Antibody Fv edits against an archaeal Sm domain-containing protein

The starting design was an antibody Fv whose heavy-chain CDR-H3 lay across the strands of an archaeal Sm domain-containing protein, while its light chain met the target's N-terminal segment and helix. All structures and binding outcomes here were computed, not measured.

Target: MQLEPSKKPVNLLIKKVDQEVAVKLKNHHEYRGKMIDCDSHMNLILQGATEYRDEEPSANFGNIIVRGNNVLYVCIERPI

Starting design: VH: QVQLQQSGPDVVRPGVSVKISCKGSGYFLTKLDGHWVKQSHAKSLEWIGVIGPEDLETKYNQKFKGKAAITVDKSSSTAYLELARLTSEDSAIYYCASSLSLSHLFYWGQGTSVTVSS VL: DIVLTQSPATLSVTPGDSVSLSCRASQTVSSDLHWYQQKSHESPRLLIKYAEYRSSGIPSRFSGSGSGTDFTLSINSVETEDFGMYFCQQDYSDSLTFGAGTKLELK

Here is the predicted structure of the unmutated complex.
Amino acid sequence: MQLEPSKKPVNLLIKKVDQEVAVKLKNHHEYRGKMIDCDSHMNLILQGATEYRDEEPSANFGNIIVRGNNVLYVCIERPI
Amino acid sequence: QVQLQQSGPDVVRPGVSVKISCKGSGYFLTKLDGHWVKQSHAKSLEWIGVIGPEDLETKYNQKFKGKAAITVDKSSSTAYLELARLTSEDSAIYYCASSLSLSHLFYWGQGTSVTVSS
Amino acid sequence: DIVLTQSPATLSVTPGDSVSLSCRASQTVSSDLHWYQQKSHESPRLLIKYAEYRSSGIPSRFSGSGSGTDFTLSINSVETEDFGMYFCQQDYSDSLTFGAGTKLELK
């Protein structure tokens, strides 16, 4: 009996659907927004996304799609 | 807000082809897999195929090879489904849908009704 | 192709009832099974992904469970807006397939 791997994203990400995340890209741009979907390839849909530079907001993009091949890391923000 | 806007209903003669459009917001088609799904009278859903966002590679349900052709015009953010050699069995509602990868279908168009008249 | 068999074909209920809908796969799909709701004259809407995770904006009265071949969608305390068709879908193979659906209707 041989099981094929699941396409499910890692539990840490999938449990954070509808929550704010911060995504750092390989080009050093950072986006913060509500994650409304994700997959096992680190592709994300962010709602209400804002670009940040050095902890300062620099642009608002609304809804964006982040391709996983551009992601350096994802930070999960916690409530205060 | 991501929306998928499809072409309106169409009544066509048997034996001809029809081309259905699905227009998304600016960057949706360049970042998401684009799918087409058929819903027949019995309300059953059949996956037709998918086109990838960057490589534009297609995969088809074997049942629809030779019947369906999926293409994209990136400059207009519009996906197309062409159905060839129509018969009454092709009468259905056709949906476009989008996904991050070949998995669950997150965004759906409103549907396009195709009626093949005798 | 992986065949998904949904049962029952029709559920007739009164608002406030709790129900379970079954989806059985002809072979394992691991956790790669998703649930959709389609109300009358509307497009399908994603409810549950990967067997158990609600999609964005889906009320908590919807839940899912299962892995391998046997999957369940549960609706705790059905509301009037919940009537419609429910479909399961797998993506474990490269050829996505849907179940035939379960109709949830007012008794």

Numbering runs sequentially along each chain, not by an antibody scheme. Heavy L100, F106 and Y107 gathered around target I45, and heavy S101 and H104 hydrogen-bonded to target D39 and D37, respectively. CDR-H1 rested on target I64 and I65. Each trial was compared with the template, the best design up to that point.

Trial 1. Two light CDR-L2 residues changed: Y to W at position 50 and R to M at position 54. Y50 had rested on target K7, K8, P9 and I14, while R54 grazed target V17. The pair was predicted to impair binding. W50 traded target K7 for D39, and M54 still only brushed V17. Heavy L100 lost target D39 and heavy F106 lost target I45, so the larger ring may have unsettled CDR-H3.

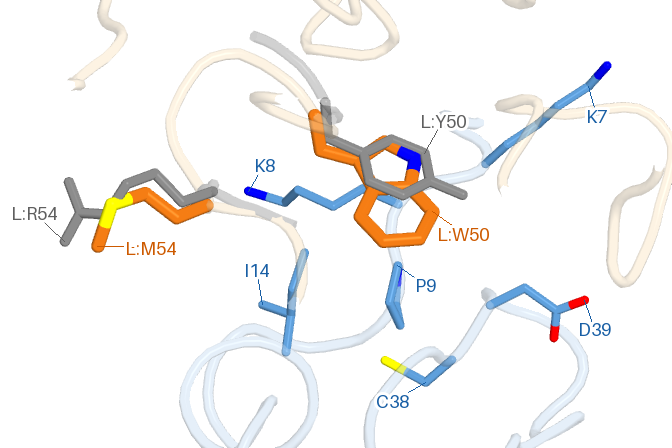
Light Y50W and R54M near target K7, K8, P9, I14 and D39, with old side chains gray, new ones orange and target residues blue. Dashes in these pictures mark polar contacts in a single prediction; a bond that most other predictions lack is treated as absent in the text.

Trial 2. The heavy chain took Y to R at position 27 and F to K at position 106. Y27 had touched target I64, and F106 had covered target I36, D37 and I45. These edits were predicted to impair binding. R27 found no lasting partner, K106 kept only D37, and the pose shifted. Charged side chains probably made poor covers for the isoleucines.

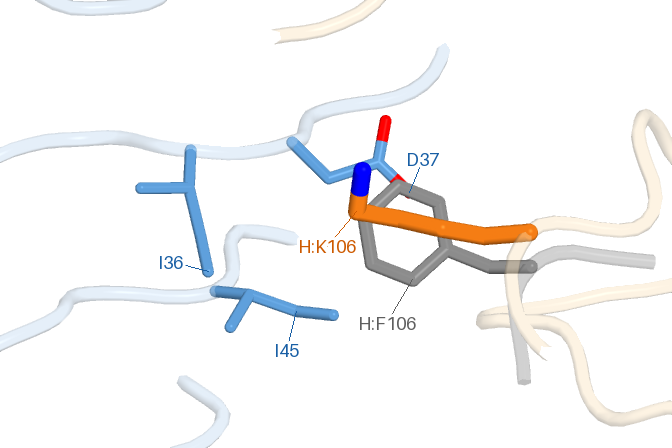
Heavy F106K with target I36, D37 and I45.

Trial 3. Heavy K to Q at position 31 came with light K to A at position 49. K31 had lain against target I65 and R67, with a backbone hydrogen bond to R67, and K49 had formed a salt bridge with target D37. The combination was predicted to improve binding and became the template. Q31 kept only I65 and A49 made no steady contact, but in a shifted pose heavy Y27 and L100 also reached target I65. Removing a positive charge beside R67 may have helped, though neither edit was tested alone.

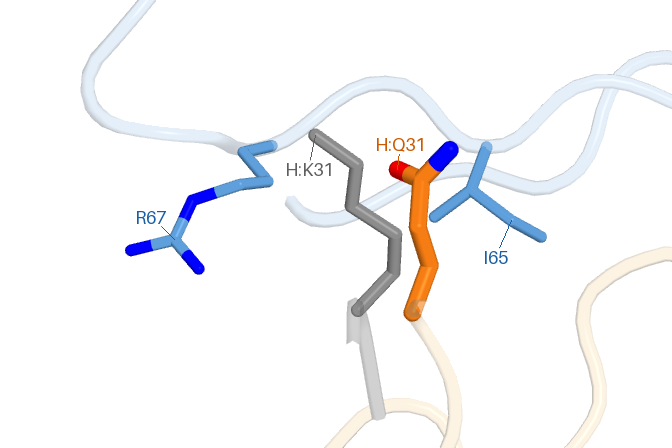
Heavy K31Q with target I65 and R67.

Trial 4. The heavy edits were Y to K at position 27 and L to Y at position 100. Y27 now lay along target N63, I64 and I65, and L100 nestled among target D37, C38, N43, L44, I45 and I65. The result was predicted to impair binding severely. No reliable pose emerged, so contacts could not be read; tyrosine may have fitted the leucine's site badly.

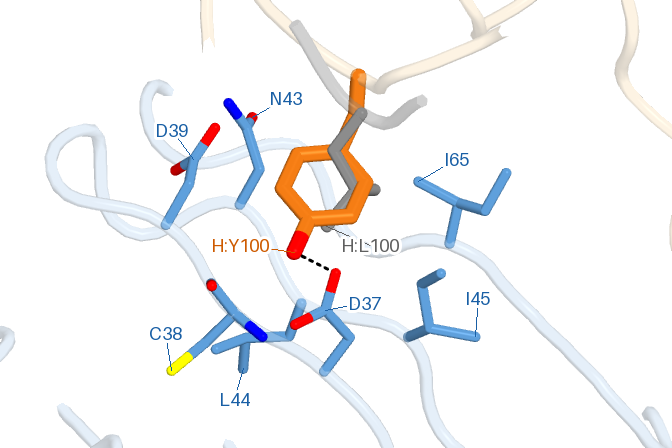
Heavy L100Y among target D37, C38, D39, N43, L44, I45 and I65.

Trial 5. Heavy F to H at position 106 was paired with light D to S at position 91. F106 had spanned target I36, D37 and I45, whereas D91 had no steady contact in this template. Together they were predicted to impair binding. H106 held only D37, and S91 skimmed target E4. The smaller, more polar ring apparently could not cover the isoleucines.

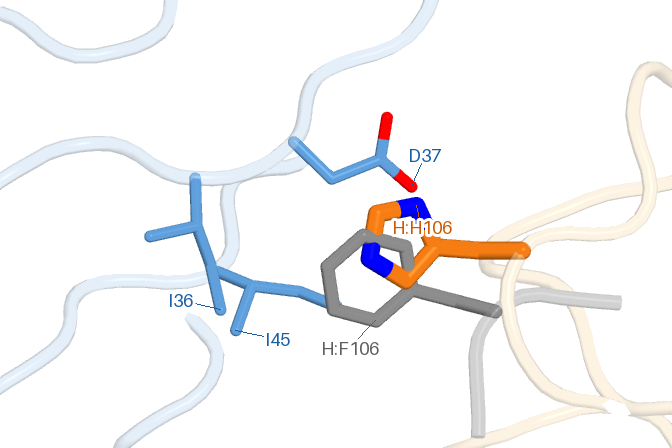
Heavy F106H with target I36, D37 and I45.

Trial 6. Two heavy residues bordering target D37 and I45 changed: L to Y at position 100 and F to Y at position 106. This variant was predicted to impair binding sharply. Its placement was too uncertain to interpret, but the shared tyrosine at 100 suggested the same problem as in trial 4.

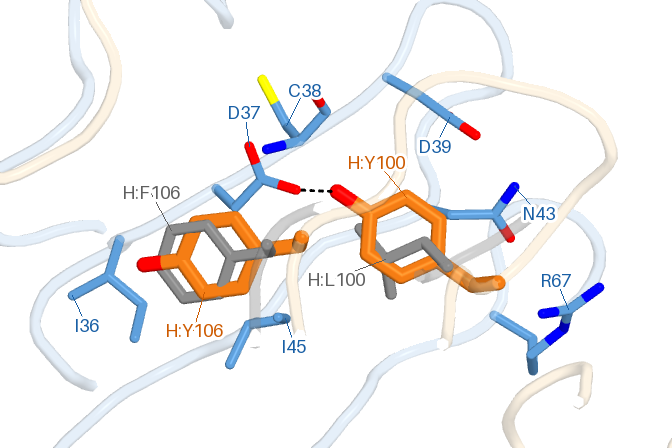
Heavy L100Y and F106Y near target I36, D37, D39, N43 and I45.

Trial 7. The edits were heavy F to E at position 106 and light Y to G at position 50. F106 had covered target I36, D37 and I45; Y50 now touched target I14, D39 and S40 and hydrogen-bonded to the S40 backbone. Losing both rings was predicted to impair binding greatly. The model found no dependable pose. Glutamate would probably have repelled D37, and glycine offered no side chain for packing.

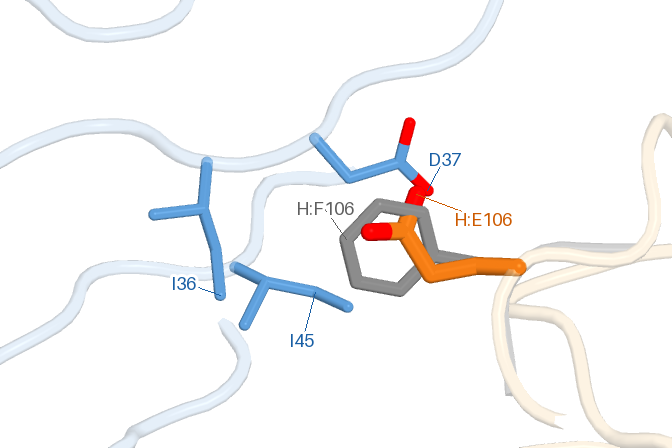
Heavy F106E, overlaid on the template's pose, with target I36, D37 and I45.

Trial 8. Heavy G to I at position 52 accompanied light S to D at position 31. Neither old residue had steadily touched the target. The edits were predicted to improve binding, and both entered the template. I52 stayed clear of the target, and D31 only grazed target S6, K7 and N11. An acid near K7 may have been favorable, but such faint contacts did not explain the gain.

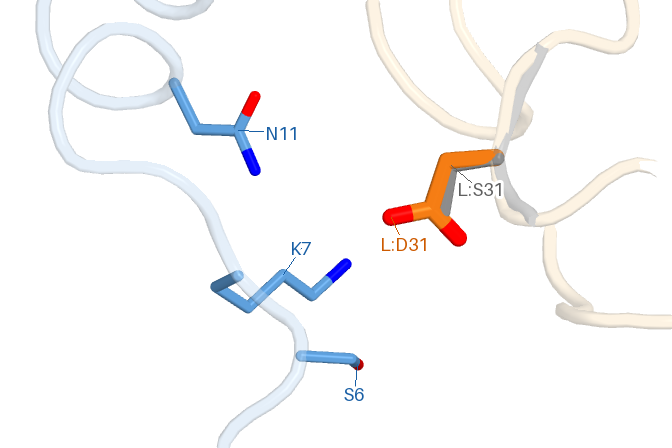
Light S31D near target S6, K7 and N11.

Trial 9. The heavy chain received L to R at position 100 and F to M at position 106. L100 had touched target D37, C38 and N43 to I45, its backbone bonding to target R67; F106 had met target I36, D37 and I45. The changes were predicted to impair binding heavily. No convincing complex formed. Despite the nearby aspartates, arginine seemed ill-suited to this partly nonpolar site.

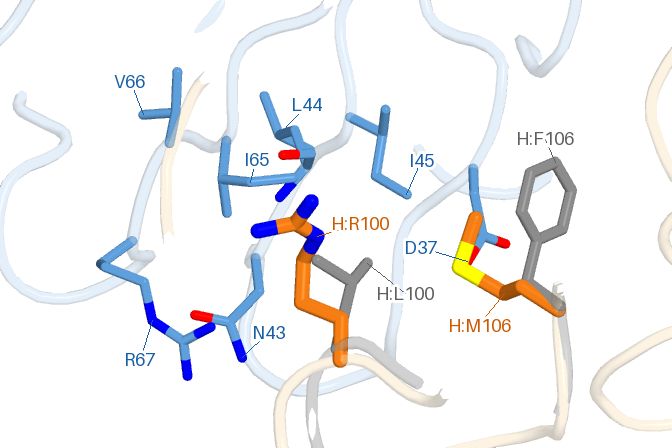
Heavy L100R and F106M, overlaid on the template's pose, near target D37, N43, L44, I45 and R67.

Trial 10. Heavy D to Y at position 33 was combined with light A to K at position 49, restoring the original lysine. Neither D33 nor A49 had a steady target contact. This pair was predicted to improve binding and was carried forward. K49 regained its salt bridge with target D37 and hydrogen-bonded to the target C38 backbone, while heavy V2 reached target N63. The lysine was the visible contributor, which suggested that trial 3 had gained despite its removal. Y33 made no lasting contact, but could have acted indirectly.

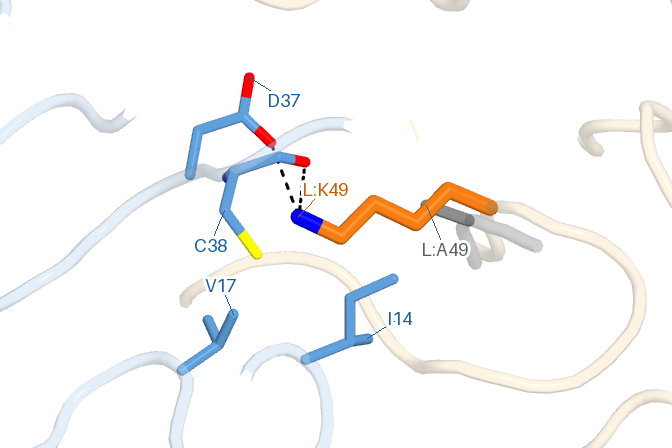
Light A49K near target I14, V17, D37 and C38.

Trial 11. The heavy edits were L to R at position 100 and Y to L at position 107. L100 had occupied its site between target D37 and I45, and Y107 had also leaned on I45. The variant was predicted to impair binding drastically. Again the pose was unresolved. Arginine at 100, shared with trial 9, was the likelier cause, leaving the effect of L107 unknown.

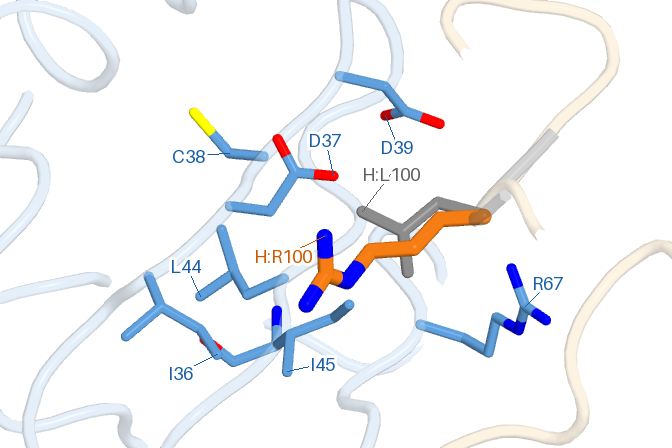
Heavy L100R, overlaid on the template's pose, near target D37, C38, D39, L44 and I45.

Trial 12. Heavy L to D at position 100 came with light D to W at position 31. L100 had held target D37, C38 and N43 to I45, while D31 had no steady partner in this template. The two were predicted to impair binding by a wide margin. D100 kept the backbone bond to target R67 but lost L44 and I45 and sat close to the like charges of target D37 and D39. Repulsion and lost packing probably outweighed W31's new contact with target K8 and a salt bridge from heavy E54 to R67.

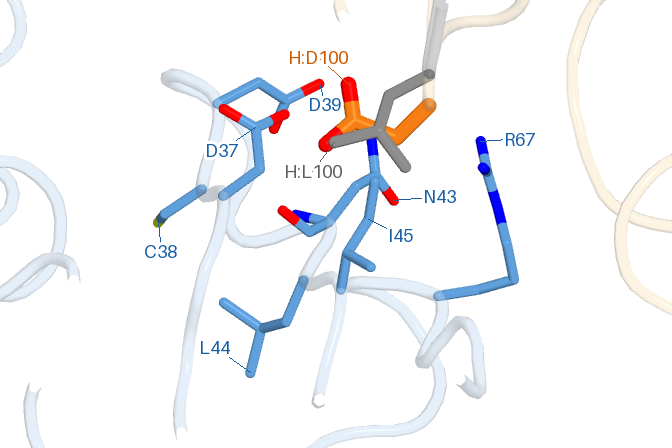
Heavy L100D among target D37, D39, N43, L44, I45 and R67.

Trial 13. The edits were heavy F to L at position 28 and light Y to W at position 50. F28 had by now settled on target I45 and N63 to I65; Y50 still met target I14, D39 and S40. This combination was predicted to impair binding strongly. L28 made no steady contact, W50 kept only I14, and light K49 lost its bond to target C38. Leucine probably lacked the ring's reach, and tryptophan lacked tyrosine's hydroxyl.

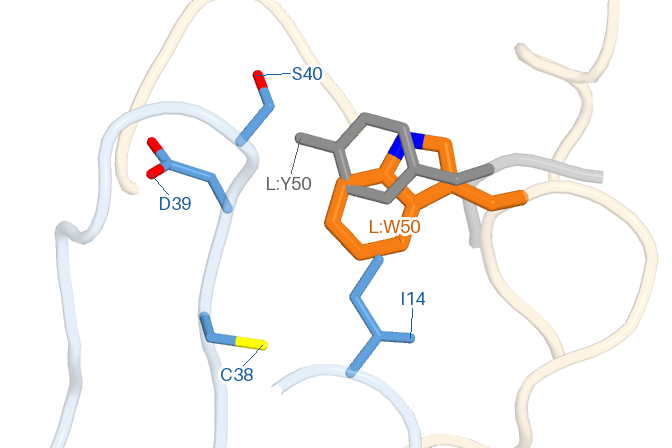
Light Y50W with target I14, C38, D39 and S40.

Trial 14. Heavy F to V at position 106 was paired with light Y to G at position 50. F106 had covered target I36, D37 and I45, and Y50 target I14, D39 and S40. The smaller residues were predicted to impair binding substantially. V106 touched only D37, G50 lost its contacts, and light K49 again released target C38. Nonpolar character at 106 seemed insufficient without reach.

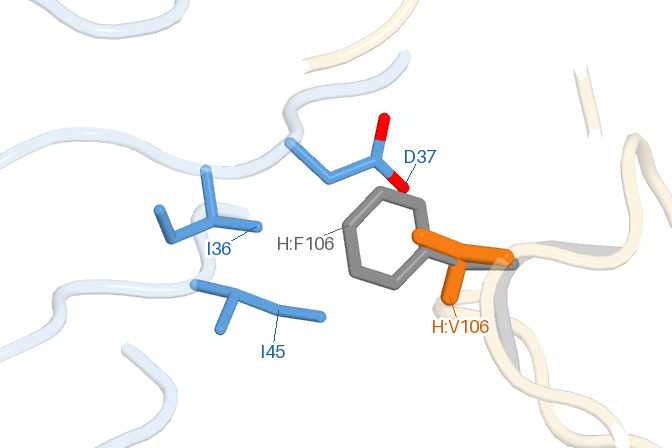
Heavy F106V with target I36, D37 and I45.

Trial 15. The edits were heavy F to Y at position 106 and light D to W at position 31. F106 had bridged target I36, D37 and I45, while D31 had no steady contact. They were predicted to impair binding. Y106 hydrogen-bonded to the I36 backbone and kept I36 and D37 but left I45, and W31 lay on target K7, K8 and P9. The new contacts apparently did not make up for losing I45 or the acid at 31.

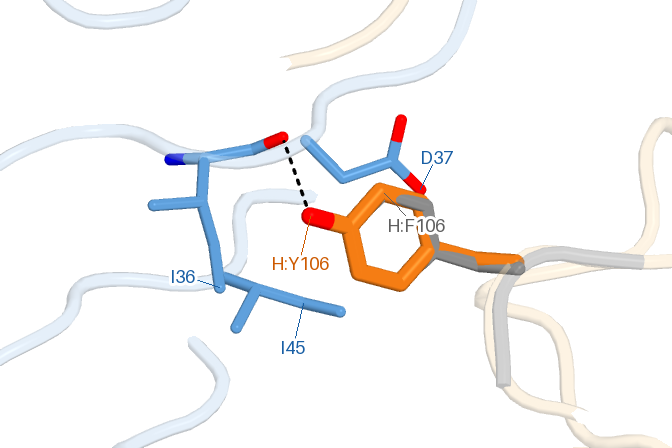
Heavy F106Y with target I36, D37 and I45.

The best design came from trial 10 and was predicted to bind far better than the start, with a confidently modelled interface. It carried heavy K31Q, D33Y and G52I and light S31D.

Final design: VH: QVQLQQSGPDVVRPGVSVKISCKGSGYFLTQLYGHWVKQSHAKSLEWIGVIIPEDLETKYNQKFKGKAAITVDKSSSTAYLELARLTSEDSAIYYCASSLSLSHLFYWGQGTSVTVSS VL: DIVLTQSPATLSVTPGDSVSLSCRASQTVSDDLHWYQQKSHESPRLLIKYAEYRSSGIPSRFSGSGSGTDFTLSINSVETEDFGMYFCQQDYSDSLTFGAGTKLELK

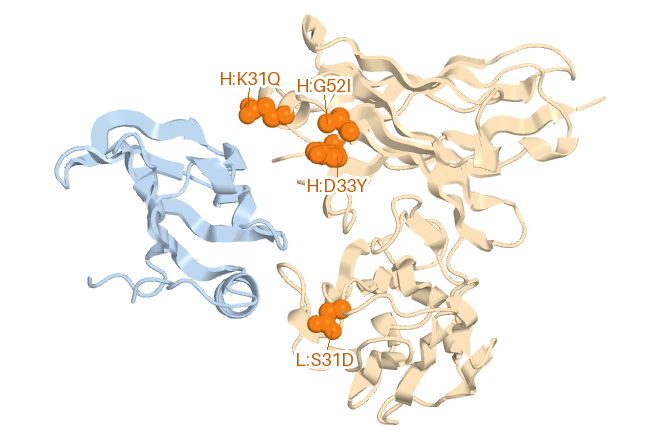
The final complex, with the target pale blue, the binder pale orange and side chains that differ from the start as orange spheres.

The predictions favored nonpolar cover for the target's exposed isoleucines: leucine at heavy 100 against L44 and I45, phenylalanine at heavy 106 across I36 and I45, and phenylalanine at heavy 28 over I45, I64 and I65. They favored hydrogen-bond donors around target D37 to S40, supplied by heavy S101 and H104, lysine at light 49 and tyrosine at light 50. They argued against charge or tyrosine at heavy 100, any tested replacement at heavy 106, and tryptophan or glycine at light 50. Because every trial paired two edits, these preferences remained inferences, firmest where a position was changed repeatedly.